# Substitutions at a minibinder's interface with a VRR-NUC protein

The target was a VRR-NUC domain-containing protein from Anaerotruncus.

Target sequence: MPIPTESEEQQQLFLWAQWMEGQHPELALLHHIPNEGKRSKATGGRLVAEGLRKGVPDICLPVPNAIYHGLYIELKRINGRASEDQKRWISALNNQGYRAAICFGWDEAAKVIMSYLNIKGGPHHVEE

Starting binder sequence: DKLEGLIRSLRSVITSLVELSTEFQEAVDDGDDDEAYAVLYKIKNGSALGITIIKQIEEELAQ

Here is the predicted structure of the unmutated complex.
Amino acid sequence: MPIPTESEEQQQLFLWAQWMEGQHPELALLHHIPNEGKRSKATGGRLVAEGLRKGVPDICLPVPNAIYHGLYIELKRINGRASEDQKRWISALNNQGYRAAICFGWDEAAKVIMSYLNIKGGPHHVEE
Amino acid sequence: DKLEGLIRSLRSVITSLVELSTEFQEAVDDGDDDEAYAVLYKIKNGSALGITIIKQIEEELAQ
């Protein structure tokens, strides 16, 4: 079987999240931040003027827990590599009280999400 | 409750697998090998999760 692409891993992660909503309804808030893609120069310039930022993690779970304000994930394929911009964003988010991680493959990202949800509490945490 | 959540997740997996099986057949019929492999990946992962959920349900029923 071919090595899955980054898109295939991301699709699998969101399918996994959909499946797990029965057990963890807060996974309905997991969403993609579309910061990538080939664009014309004019379209790229407009998006930057509208606030697009290079290197923002692809995935967000805006569910607080007792420790963190939310979770960000940069998802890579198994043999992928995070850019320096992506690493800087991960570090900056962690410094601001978010959990932010680079994950290789959907299954690693799923484990990070489950570990995050196992931290209970917080002012807006939704008990199961 | 926990058992109800597990059953909901299992039903979600089964629903997806039915839809994915149709998508897989279509990709094969179209000769789209890349799509066929992509769909098969999803089927494999859903099947594995379904088995895990069944084991968790068995544990709940045994209590």

Every structure described here, and every gain, loss or lack of change in binding, was computed rather than measured.

## The second helix near target Gln11

The first design put valine in place of the binder's Leu40 and tyrosine in place of Lys42. Leu40 had rested against target Met1, while Lys42 had hydrogen-bonded to target Gln11 and touched Leu15. Owing to these substitutions, the modelled complex strengthened, and the design became the parent sequence for further changes. Val40 still met Met1, and Tyr42 kept the lysine's contacts while adding target Gln12. The ring may have covered the target helix better, though neither change was tested alone.

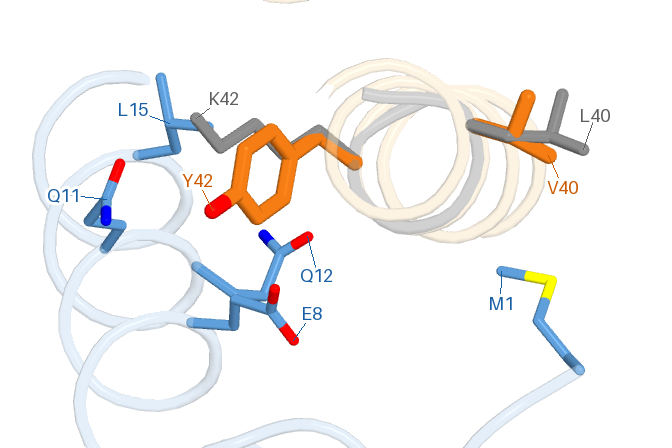
Tyrosine in place of Lys42 and valine in place of Leu40 near target Met1, Gln11, Gln12 and Leu15, with old side chains gray, new ones orange and target residues blue. Here and below, any dashes link polar atoms that lie close in one sampled model; the text counts only contacts that most of the models share.

## Both helices, from target Trp19 to Trp106

On the binder's first helix came tyrosine in place of Ser9 and leucine in place of Val13. Ser9 had hydrogen-bonded to target Gln23 and the backbone of Trp19 and Gln23, and Val13 had leaned on Trp19. The predicted affinity conferred by this pair trailed far behind that of the parent sequence. No reliable binding arrangement emerged, perhaps because larger side chains did not fit so near the target backbone.

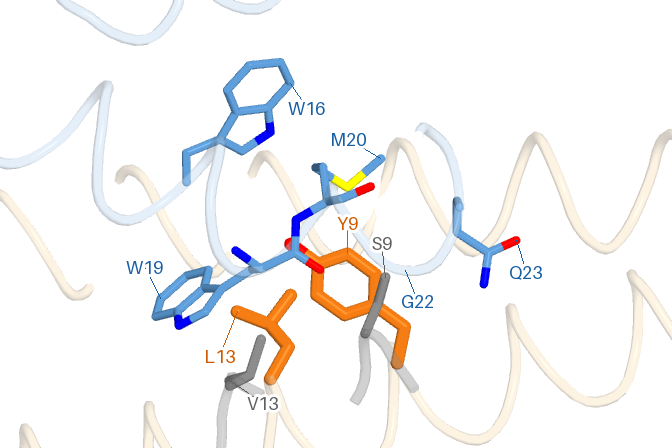
Tyrosine in place of Ser9 and leucine in place of Val13, near target Trp19 and Gln23.

Another design had tyrosine in place of Ser16 and valine in place of Tyr41. Ser16 had hydrogen-bonded to target Trp19. Tyr41 had lain against target Pro4, Glu9, Gln12 and Trp106, hydrogen-bonding to Glu9 and Trp106. Assuming the binder acquired both, the complex was expected to be far less stable. The binder could not be placed with confidence, and either crowding at Trp19 or loss of the Tyr41 ring might have been responsible.

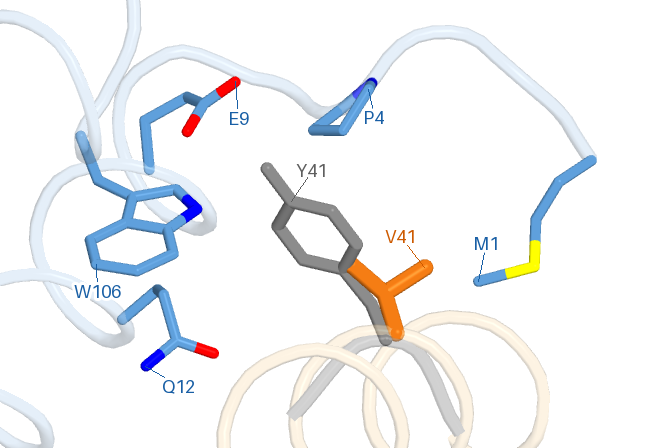
Valine in place of Tyr41, overlaid on the parent's pose near target Pro4, Glu9, Gln12 and Trp106.

Consider alanine in place of Gly5, which had grazed target Gly22 and Gln23, and phenylalanine in place of Tyr42, the hydrogen-bond partner of target Gln11. Relative to the parent sequence, predicted affinity was neither clearly raised nor lowered, and the pair was not kept. Ala5 met Gln23, while Phe42 lay against target Glu8, Gln11, Gln12 and Leu15 without the hydrogen bond. This suggested that the ring mattered more than its hydroxyl.

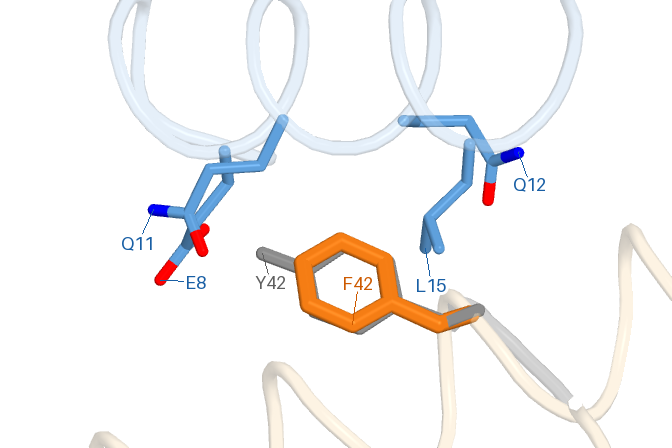
Phenylalanine in place of Tyr42, near target Glu8, Gln11, Gln12 and Leu15.

Next came threonine in place of Leu6, which had touched target Gln23, and methionine in place of Asn45, which had hydrogen-bonded to target Gln12 and rested on Trp106. This pair tended to worsen predicted binding greatly, leaving the binder's position uncertain. Methionine lacks asparagine's hydrogen-bonding amide, and threonine suits a helix less well than leucine, so either could have contributed.

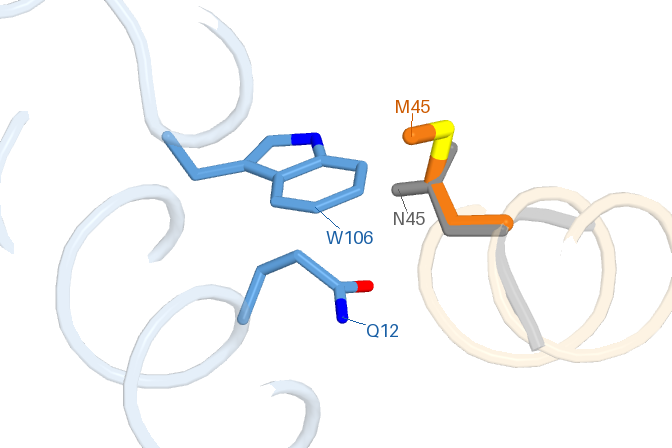
Methionine in place of Asn45, overlaid on the parent's pose near target Gln12 and Trp106.

Serine in place of Gly5, at the fringe of target Gly22 and Gln23, accompanied phenylalanine in place of Tyr41, which had hydrogen-bonded to target Glu9 and Trp106. Owing to these changes, the computed complex weakened sharply and had no dependable geometry. Removing the tyrosine hydroxyl was a plausible cost, but the serine's share was unknown.

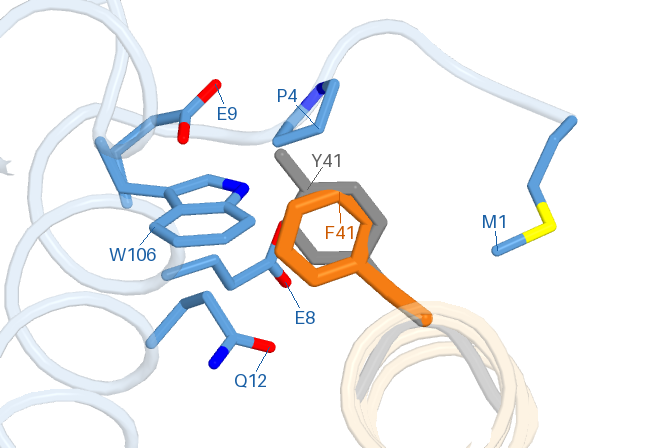
Phenylalanine in place of Tyr41, overlaid on the parent's pose near target Glu9, Gln12 and Trp106.

## Around target Trp19 and the N-terminal loop

The next design carried histidine in place of Ser12, a neighbor of target Trp19, and leucine in place of Tyr37, which had covered target Met1 and Pro2. The predicted affinity it conferred trailed that of the parent sequence. His12 still met Trp19, and binder Ser9 gained a hydrogen bond to the backbone of target Gly22. However, Leu37 hardly reached the loop, Val40 lost Met1, and Tyr41 no longer packed against target Glu9. A looser hold near the target's N-terminus seemed the likeliest explanation.

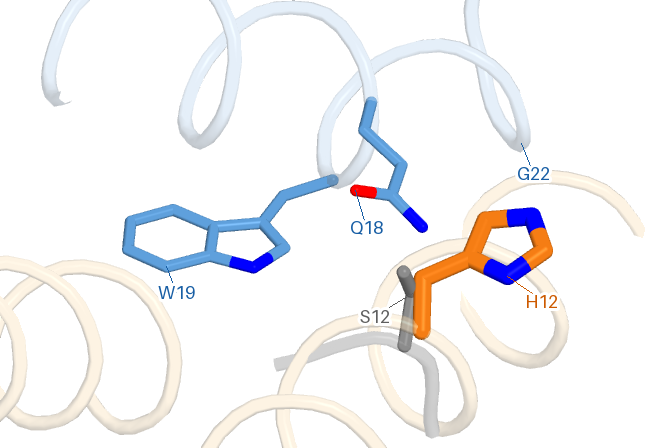
Histidine in place of Ser12, near target Gln18, Trp19 and Gly22.

Glutamate in place of Tyr42 was paired with leucine in place of Gly46. The tyrosine had spanned target Gln11, Gln12 and Leu15, and the glycine had only brushed target Trp19. With both acquired, the complex was predicted to be much less stable, and no convincing fit was found. A negative charge may have been unwelcome near target Glu8, or leucine may have needed more room than glycine left.

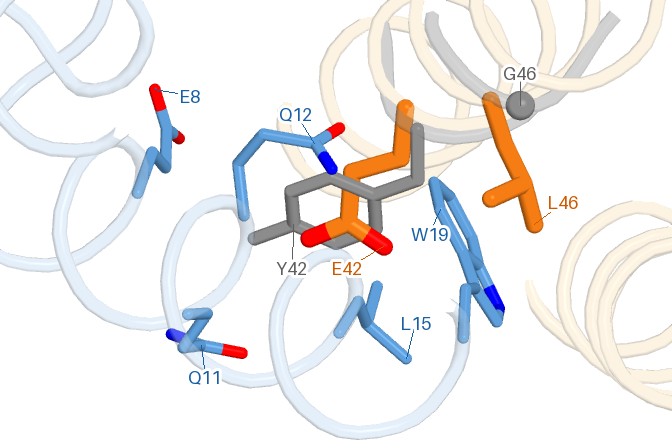
Glutamate in place of Tyr42 and leucine in place of Gly46, overlaid on the parent's pose near target Glu8, Gln11, Leu15 and Trp19.

Take leucine in place of Ser12 and valine in place of Leu49. Both old residues had touched target Trp19, and Leu49 had also reached target Met20. Computed affinity was about level with that of the parent sequence, which was retained. Both new residues met Trp19, but Val49 fell short of Met20. Binder Ser9 gained a hydrogen bond to the backbone of target Gly22, while Tyr41 lost target Gln12. Small gains and losses may have cancelled.

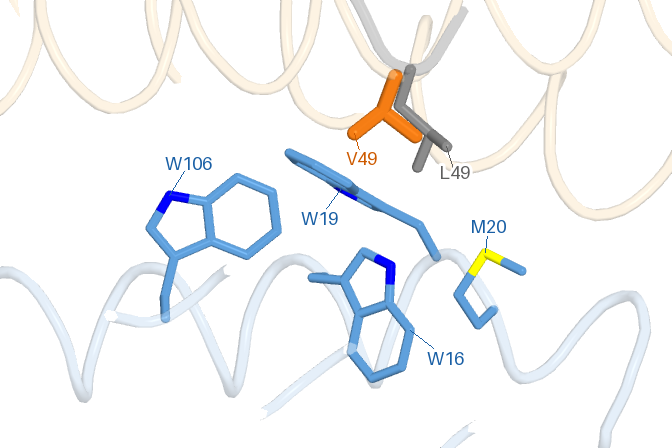
Valine in place of Leu49, near target Trp19 and Met20.

Consider methionine in place of Leu6 and asparagine in place of Ser12, where the old residues had rested on target Gln23 and Trp19, respectively. This combination tended to improve predicted binding and became the new parent sequence.

Met6 kept the Gln23 contact, and Asn12 stayed against Trp19 while hydrogen-bonding to the backbone of target Gln18 and Trp19. Binder Ser9 traded its bond to the Gln23 side chain for one to the backbone of target Gly22, and Val40 left target Met1. Asparagine's longer polar side chain plausibly reached backbone groups that serine could not, although Met6 may also have helped.

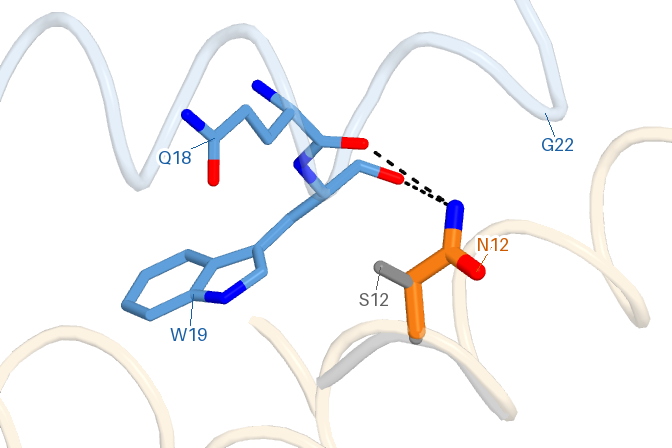
Asparagine in place of Ser12, near target Gln18, Trp19 and Gly22.

Serine in place of Asn12 then came with glutamate in place of Ser16. Asn12 had bonded to the backbone of target Gln18 and Trp19, and Ser16 to the Trp19 side chain. Owing to the pair, the modelled complex weakened severely, with no trustworthy placement of the binder. Earlier parents had tolerated Ser12, so suspicion fell mainly on the longer, charged Glu16 beside the tryptophan ring.

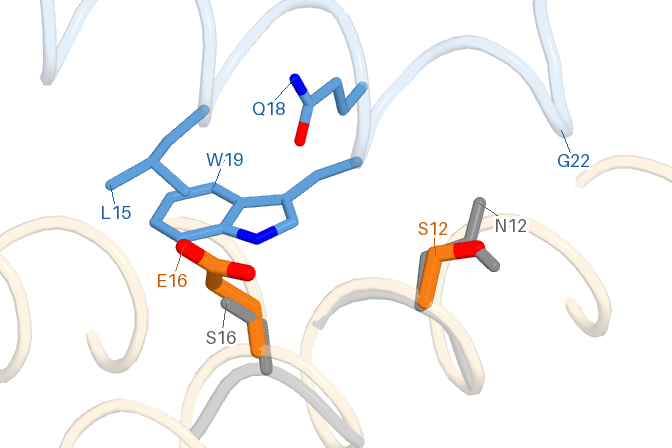
Glutamate in place of Ser16 and serine in place of Asn12, overlaid on the parent's pose near target Gln18 and Trp19.

## The second helix along target Gln12

A further design had leucine in place of Tyr42 and phenylalanine in place of Gln56. In this parent, Tyr42 had covered target Gln11, Gln12 and Leu15 without a hydrogen bond, and Gln56 had skimmed target Gln23. The predicted affinity conferred by these changes fell far below the parent's. Leu42 kept Gln12 and Leu15 but lost Gln11, and Phe56 found no lasting partner. A flat ring may have suited position 42 better, though the contacts did not explain so large a drop.

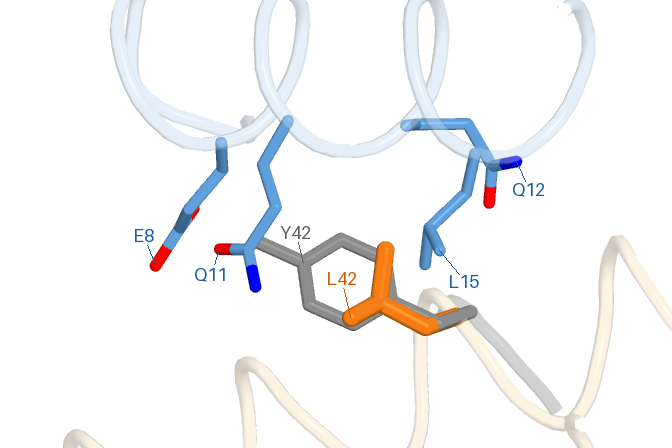
Leucine in place of Tyr42, near target Gln11, Gln12 and Leu15.

Alanine in place of Tyr41, which had sat among target Pro4, Glu9, Gln12 and Trp106, came with glutamate in place of Gln56, at the edge of target Gln23. Assuming the binder took on both, the complex was expected to be less stable. Ala41 scarcely reached Gln12, and binder Tyr42 lost target Gln11. New hydrogen bonds from binder Glu56 and Ser9 to Gln23 apparently could not make up for the missing tyrosine.

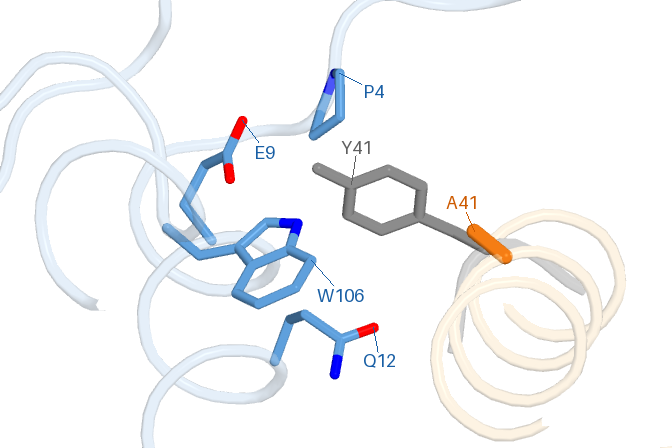
Alanine in place of Tyr41, near target Pro4, Glu9, Gln12 and Trp106.

Now consider valine in place of Arg8 and aspartate in place of Asn45. Arg8 had hydrogen-bonded to the backbone of target Gly22, and Asn45 to target Gln12. Relative to the parent sequence, predicted affinity was greatly lowered. Both new residues touched those partners without hydrogen-bonding to them, and binder Tyr41 lost its hold on target Glu9 and Gln12. Aspartate's side chain cannot donate a hydrogen bond and might have repelled Glu9, but losing arginine could have mattered too.

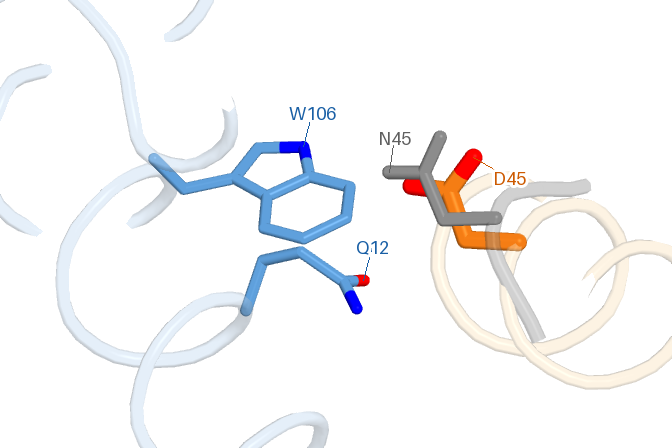
Aspartate in place of Asn45, near target Gln12 and Trp106.

Glutamate in place of Asp34, which had just brushed target Glu8, was combined with asparagine in place of Tyr41, the partner of target Pro4, Glu9, Gln12 and Trp106. The pair tended to worsen computed binding. Glu34 remained marginal, Asn41 only grazed Gln12, and binder Tyr42 lost target Gln11, suggesting that polarity without reach was insufficient. Still, the Ala41 and Asn41 designs suffered less than the Val41 and Phe41 designs had, so losing tyrosine's contacts probably did not fully explain those earlier drops.

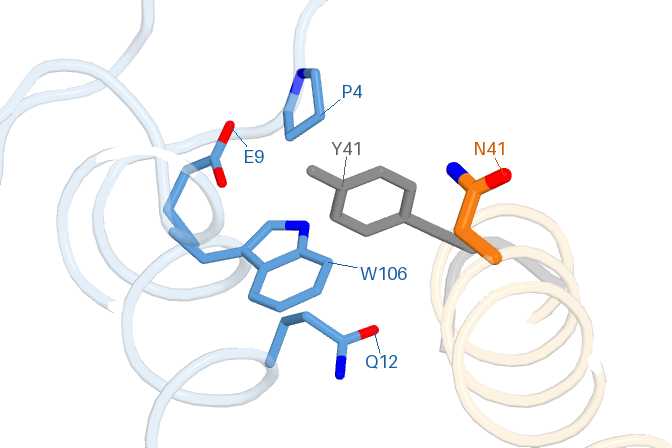
Asparagine in place of Tyr41, near target Pro4, Glu9, Gln12 and Trp106.

## The target backbone from Gln18 to Gln23

Glutamine in place of Ser9 came with leucine in place of Asn12. Ser9 had hydrogen-bonded to the target backbone at Trp19, Gly22 and Gln23, and Asn12 at Gln18 and Trp19. Owing to these substitutions, the predicted complex weakened drastically, and its arrangement was unresolved. Leucine could not replace asparagine's hydrogen bonds but had been tolerated here before, so glutamine's extra length may have been the larger problem.

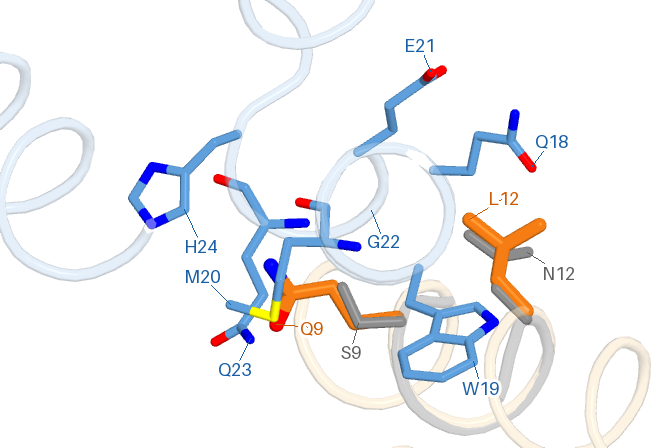
Glutamine in place of Ser9 and leucine in place of Asn12, overlaid on the parent's pose near target Gln18, Trp19, Gly22 and Gln23.

Threonine in place of Ser9, against that same stretch of backbone, was paired with leucine in place of Gly46, which had lightly touched target Trp19. The modelled affinity they conferred lagged far behind that of the parent sequence, and no credible bound structure appeared. Threonine keeps a hydroxyl, but its added methyl may have crowded the backbone. Both designs containing Leu46 fared very poorly, however, so the leucine could equally have been responsible.

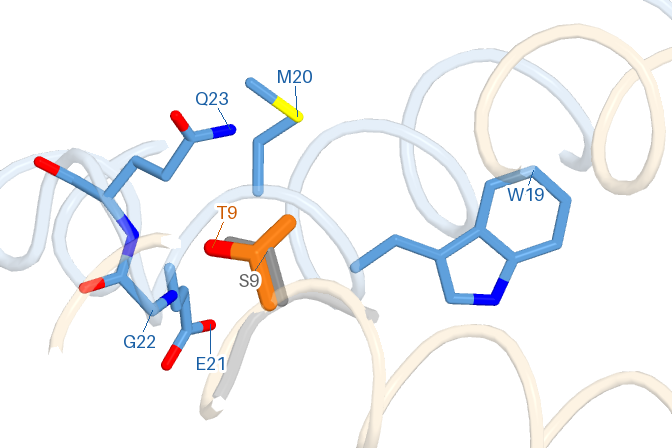
Threonine in place of Ser9, overlaid on the parent's pose near target Trp19, Gly22 and Gln23.

## The whole interface

The best design carried Met6, Asn12, Val40 and Tyr42, and was predicted to bind better than the starting binder.

Final binder sequence: DKLEGMIRSLRNVITSLVELSTEFQEAVDDGDDDEAYAVVYYIKNGSALGITIIKQIEEELAQ

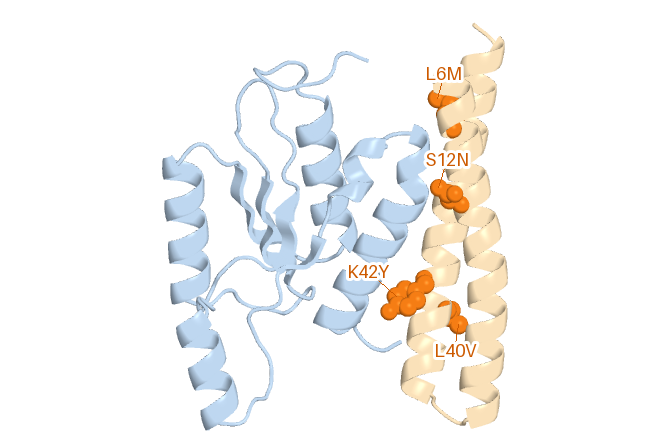
The whole final complex, with the target pale blue, the binder pale orange and side chains that differ from the start as orange spheres.

On the binder's first helix, the predictions favored compact polar side chains: Ser9 and Asn12 to hydrogen-bond with the target backbone between Gln18 and Gln23, and Ser16 to bond with target Trp19. Binder Arg8 also bonded to that backbone, Met6 lay against Gln23, and Val13 and Leu49 gave Trp19 nonpolar neighbors.

On the second helix, they favored aromatic rings and a neutral amide. Tyr41 combined reach with hydrogen bonds to target Glu9 and Trp106, Asn45 bonded to target Gln12, and Tyr37 covered target Pro2. At binder position 42, either tyrosine or phenylalanine appeared to suit the surface formed by target Gln11, Gln12 and Leu15.

Because substitutions came in pairs, each single-position preference remained an inference. With that caution, the predictions favored avoiding larger residues at binder positions 9, 16 and 46, glutamate or leucine at 42, and the replacement of Tyr41 or Asn45.